# Replacements in a minibinder against a bacterial N-acetyltransferase

The target was a bacterial N-acetyltransferase: MEKNIEVTHTSPEPEEYLALRAAAGLSPRDLEGARIALRNSIFTVVLRDSDKRLIGMGRIIGDGGCFYQIVDIAVSPDHQGKGYSKIIMSEIMNYLDEHAPKNSYASLIADVPADRIYRKYGFDYTAPQSVGMYKNY

The starting design was an 85-residue minibinder: PPTVTITLRKRFKPAEPEPSDESLARRVRHASEVLLRVALREALAMVDGPPVRIEERVEAAYDGKQLEVVVTVTVITEADAEALQ

Nothing was measured experimentally; all structures and binding effects are computational predictions.

The binder's first strand paired with the target's N-terminal strand, through backbone hydrogen bonds to target M1, K3, I5 and V7. The binder's first helix lay against the target's surface from K82 to E98. Each variant was built on the best design so far, the incumbent, and compared with it.

## 1. V38->A

Binder V38, in the helix, packed against target G83, Y84 and I87. By the model's reckoning, the variant was a weaker binder than the incumbent and was dropped. Alanine reached only I87, which binder L35 no longer touched. The smaller side chain probably left this patch underfilled.

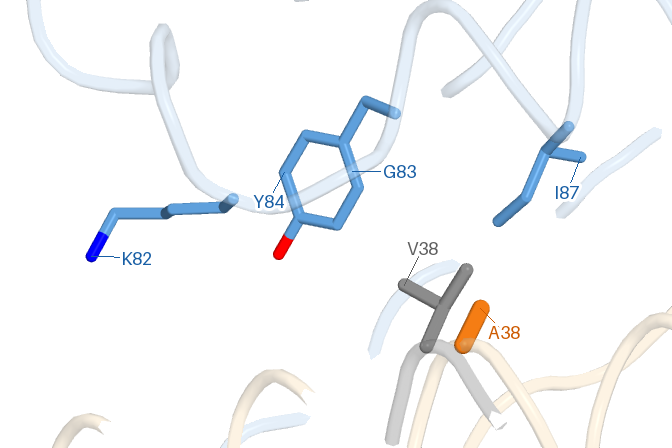
V38->A beside target K82, G83, Y84 and I87, with the old side chain gray, the new one orange and target residues blue. These views use one predicted model apiece and draw its polar contacts as dashes; the discussion ignores those that don't recur across predictions.

## 2. E42->K

Binder E42, further along the helix, formed salt bridges with target K3 and K82 and a hydrogen bond to Y84, packing against all three. Following the replacement, predicted binding was severely impaired, and the incumbent stayed. No reliable pose emerged. A positive charge between two target lysines probably turned attraction into repulsion.

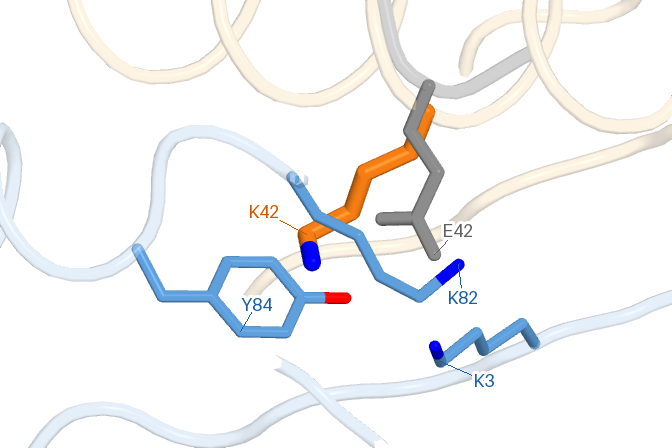
E42->K laid onto the incumbent's pose, near target K3, K82 and Y84.

## 3. L35->P

Binder L35, in the helix, rested on target I87. This variant was predicted to bind about the same and was not adopted. Proline only grazed I87. Binder V34 gained contact with target K86, while the strand lost packing against target E2, K3 and N4. Proline usually strains a helix, and the contacts did not explain its tolerance here.

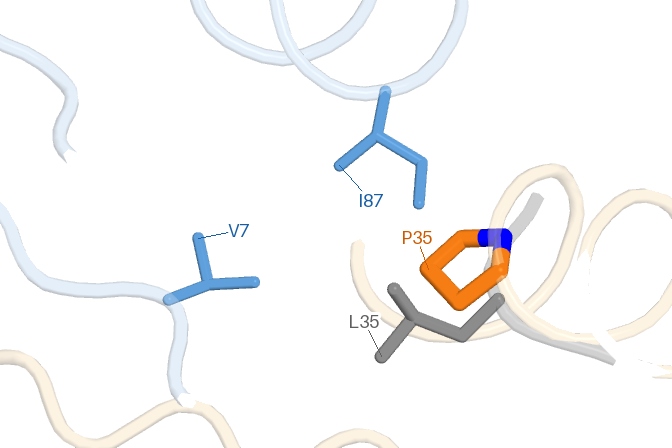
L35->P with target V7 and I87.

## 4. F12->K + R27->Q + E42->A

Binder F12 packed on target H9, helix residue R27 formed a salt bridge with target E98, and E42 engaged target K3, K82 and Y84. With these replacements, the design likely ranked alongside the incumbent, which was retained. K12 and Q27 found no lasting contacts, and A42 just brushed Y84. The pose shifted, with binder T3 and T5 gaining backbone hydrogen bonds to target K3 and I5, respectively. This new strand alignment may have offset the lost salt bridges.

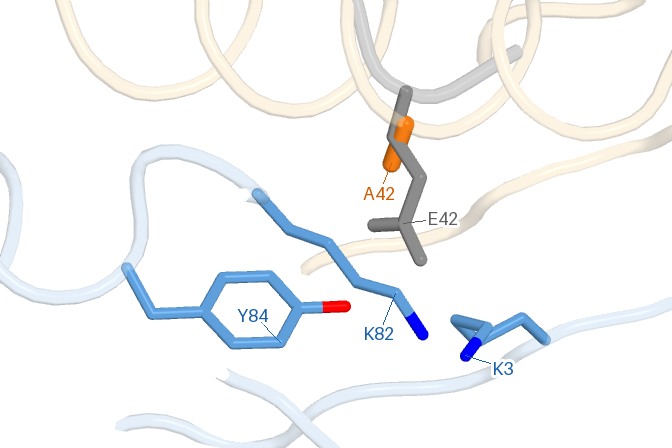
E42->A with target K3, K82 and Y84.

## 5. F12->A

Binder F12, at the strand's end, lay against target H9. The mutant was expected to bind more avidly and became the incumbent. Alanine still touched H9, while binder T5 lost its packing on target E2. The ring was evidently dispensable, but the contacts did not explain the gain.

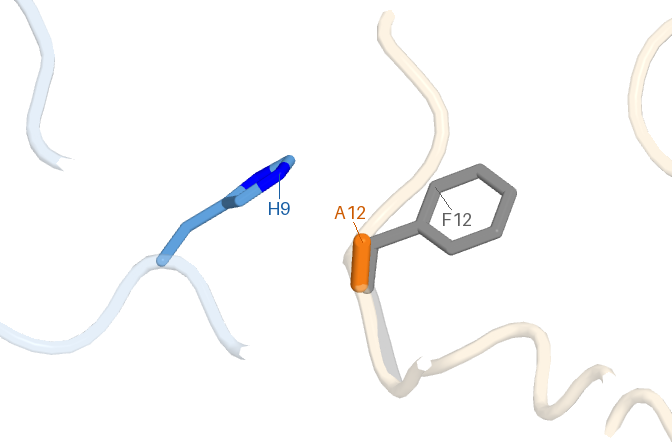
F12->A beside target H9.

## 6. R11->Q + E42->R + M46->I

Binder R11 made a backbone hydrogen bond with target V7, E42 bridged target K3 and K82, and helix residue M46 packed on target M1. The combination sharply weakened predicted affinity and was discarded. The model could not place the binder with confidence. Repulsion of R42 by the lysines would fit variant 2, although the other replacements could have contributed.

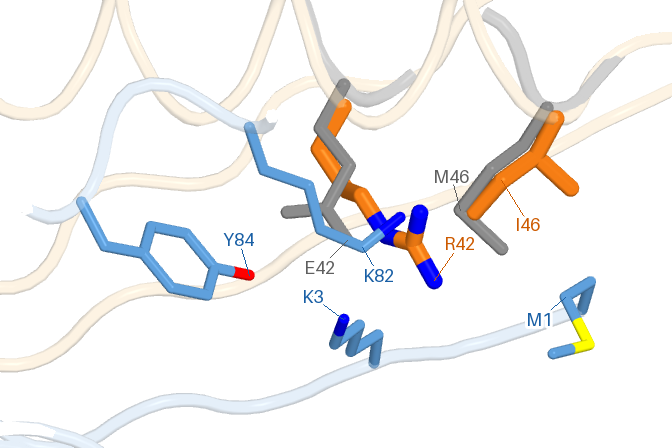
E42->R and M46->I laid onto the incumbent's pose, near target M1, K3, K82 and Y84.

## 7. E42->K

In the incumbent carrying A12, binder E42 still engaged target K3, K82 and Y84. The model judged the variant a far weaker binder, and it was dropped. Again there was no dependable pose, consistent with charge repulsion on either background.

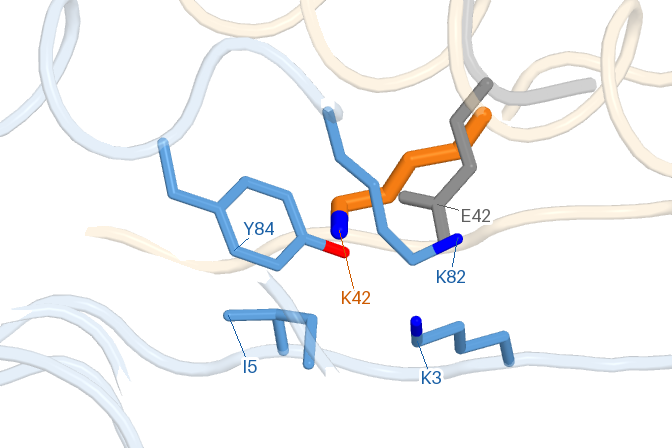
E42->K laid onto the incumbent's pose, near target K3, I5, K82 and Y84.

## 8. V4->I + L8->A + K10->F

Along the binder's strand, V4 grazed target M1, L8 packed on target I5, and K10 lay against target V7 and formed a salt bridge with target E91. Following these replacements, computed binding was greatly impaired, so the incumbent stood. The pose was too uncertain to interpret. Lost packing at position 8 or crowding at position 10 were plausible causes, but neither was isolated.

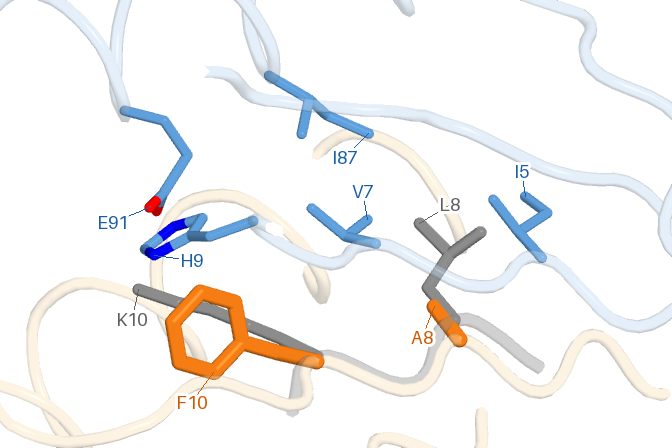
K10->F and L8->A with target I5, V7, H9, I87 and E91.

## 9. K10->L + A15->P + R41->E

Binder K10 contacted target V7 and E91, loop residue A15 touched target E98, and helix residue R41 sat near the like-charged target K86. This variant was predicted to bind better and became the incumbent.

L10 kept the packing without the salt bridge, P15 stayed on E98, and E41 only grazed K86. Binder R11 and R27 gained salt bridges to target E6 and E91, respectively, and binder K13 gained a backbone hydrogen bond to target H9. Binder E16 no longer sat near E98. Less charge repulsion, nonpolar packing and a stiffer loop may each have helped; their contributions could not be separated.

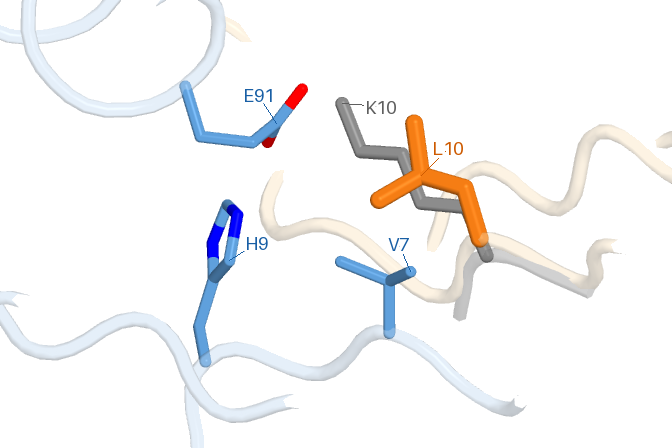
K10->L with target V7, H9 and E91.

## 10. A12->T + H30->N + E42->W

Binder A12 lightly touched target H9 and E91, helix residue H30 hydrogen-bonded to target S90, and E42 paired with target K3 and K82. With these replacements, the design likely ranked far below the incumbent and was set aside. T12 hydrogen-bonded to H9, N30 grazed target N94, and W42 packed on target K3, I5, K82 and Y84. The added packing apparently did not repay the lost polar contacts, which also included the bonds from binder K13 and R27 to target H9 and E91.

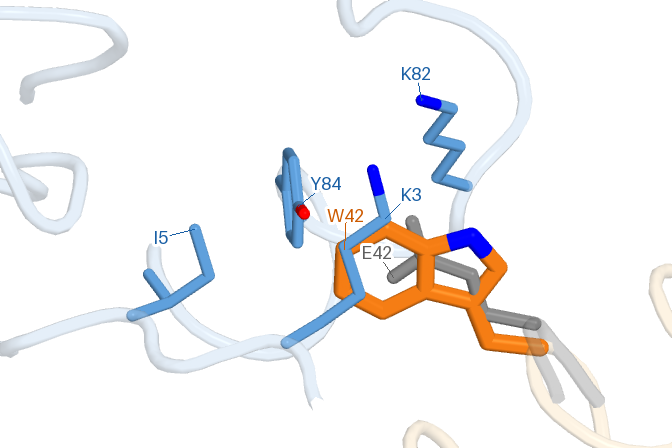
E42->W with target K3, I5, K82 and Y84.

## 11. L8->I

Binder L8, in the strand, packed on target I5. The mutant was expected to bind about as well as the incumbent and was not carried forward. Isoleucine kept I5 and also reached target I87. Either of these similarly sized hydrophobic side chains seemed adequate.

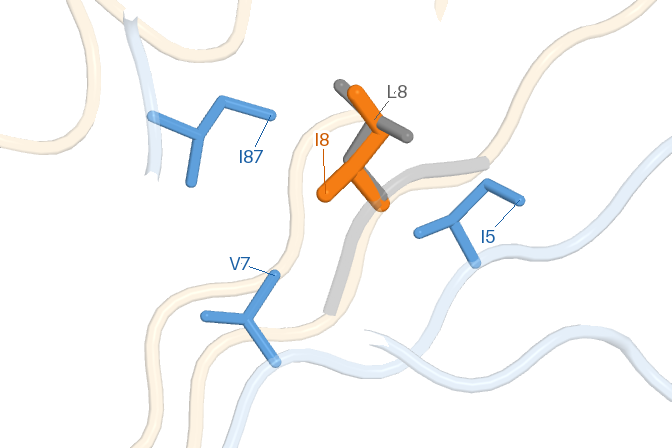
L8->I with target I5, V7 and I87.

## 12. H30->R + A31->R + M46->E

In the binder's helix, H30 hydrogen-bonded to target S90, A31 had no consistent target contact, and M46 packed on target M1. The combination greatly weakened predicted affinity and was discarded. No trustworthy pose was obtained. Two long arginines may have crowded the interface, or glutamate may have suited the nonpolar M1 side chain poorly.

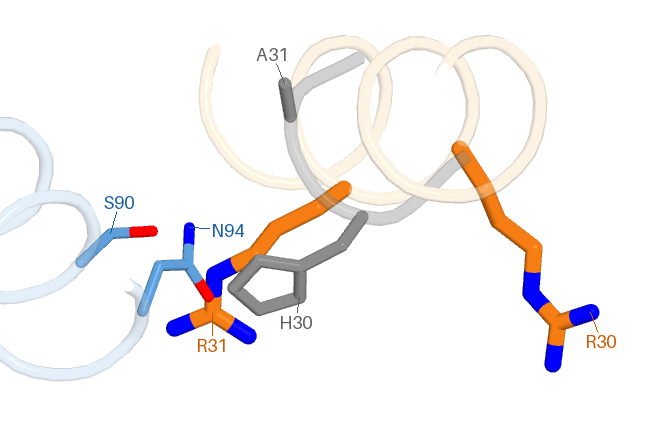
H30->R and A31->R laid onto the incumbent's pose, near target S90 and N94.

## 13. L10->Q

Binder L10 packed on target V7 and E91. By the model's reckoning, the variant was a weaker binder, so leucine stayed. Glutamine kept V7 and hydrogen-bonded to E91, but binder R27 lost its salt bridge there and binder K13 lost its bond to target H9. Binder E16 again approached the like-charged target E98. Leucine may have supported the surrounding contacts better than a polar residue competing for E91.

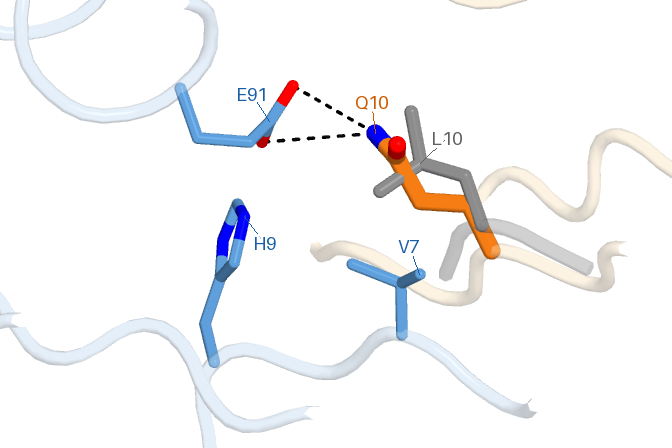
L10->Q with target V7, H9 and E91.

## 14. R27->Q + V34->M + M46->W

Binder R27 bridged target E91 and E98 and packed on N94. Binder V34 touched target I87 and S90, and binder M46 touched target M1. Following these replacements, modelled binding was severely impaired, and the incumbent remained. Q27 made no stable contact, M34 kept the same partners, and W46 reached target K82 as well as M1. Binder E42 lost its salt bridge to K82. The missing charge pairs may have been costly, though Q27 had been tolerated in the shifted pose of variant 4.

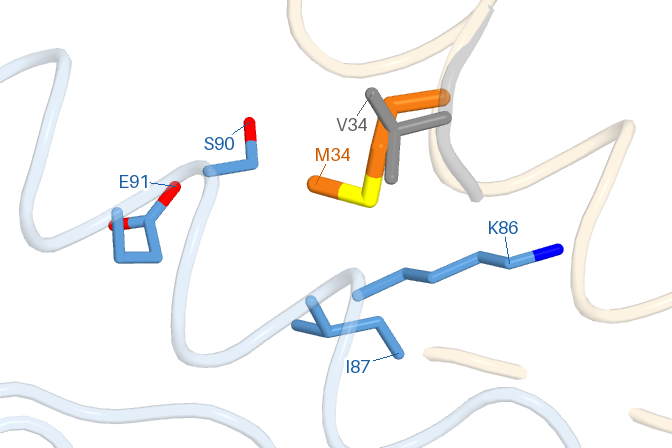
V34->M with target K86, I87, S90 and E91.

## 15. R9->E

Binder R9 made backbone hydrogen bonds with target I5 and V7. This variant was predicted to bind far worse and was dropped. Its pose could not be assigned reliably. Glutamate can make the same backbone bonds, so the side chain was the likelier cause, perhaps through repulsion from neighboring target E6.

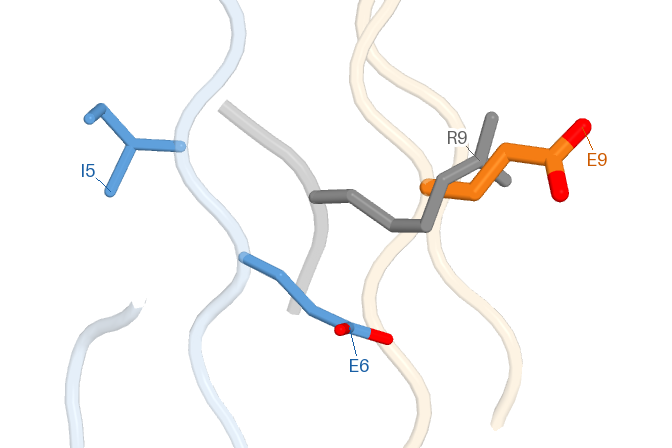
R9->E laid onto the incumbent's pose, near target I5 and E6.

## 16. V38->A

Binder V38 still covered target G83, Y84 and I87. With alanine, the design likely ranked below the incumbent, which was kept. A38 touched G83 and I87, but neither it nor binder E42 packed on Y84. As in variant 1, valine's extra bulk appeared useful.

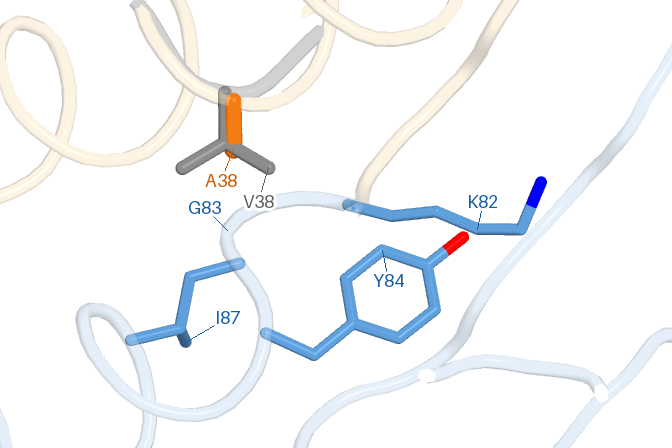
V38->A with target K82, G83, Y84 and I87.

## What the predictions favor

The best design overall came from variant 9: PPTVTITLRLRAKPPEPEPSDESLARRVRHASEVLLRVALEEALAMVDGPPVRIEERVEAAYDGKQLEVVVTVTVITEADAEALQ

It carried F12->A + K10->L + A15->P + R41->E, had a confidently modelled interface, and was predicted to bind better than the starting design.

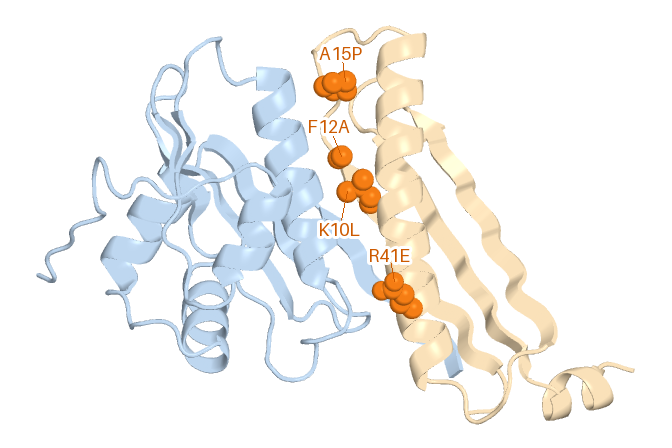
The final complex, with the target pale blue, the binder pale orange and side chains that differ from the start as orange spheres.

The predictions favor a binder strand paired with target M1 through V7. On that strand, they favor leucine or isoleucine at position 8, arginine over glutamate at 9, leucine over glutamine at 10, and alanine over phenylalanine at 12.

On the binder's helix, they favor valine over alanine at 38, covering target G83, Y84 and I87. Glutamate at 42 suits target K3 and K82, although alanine was tolerated in a combination that shifted the pose. Support for binder R27 facing target E91 and E98, and for binder P15, H30, E41 and M46, came only from combined replacements.

The clearest things to avoid are a positive charge at binder position 42, a negative charge at 9 and reduced packing at 38. Extra contacts from bulky side chains did not ensure stronger predicted binding.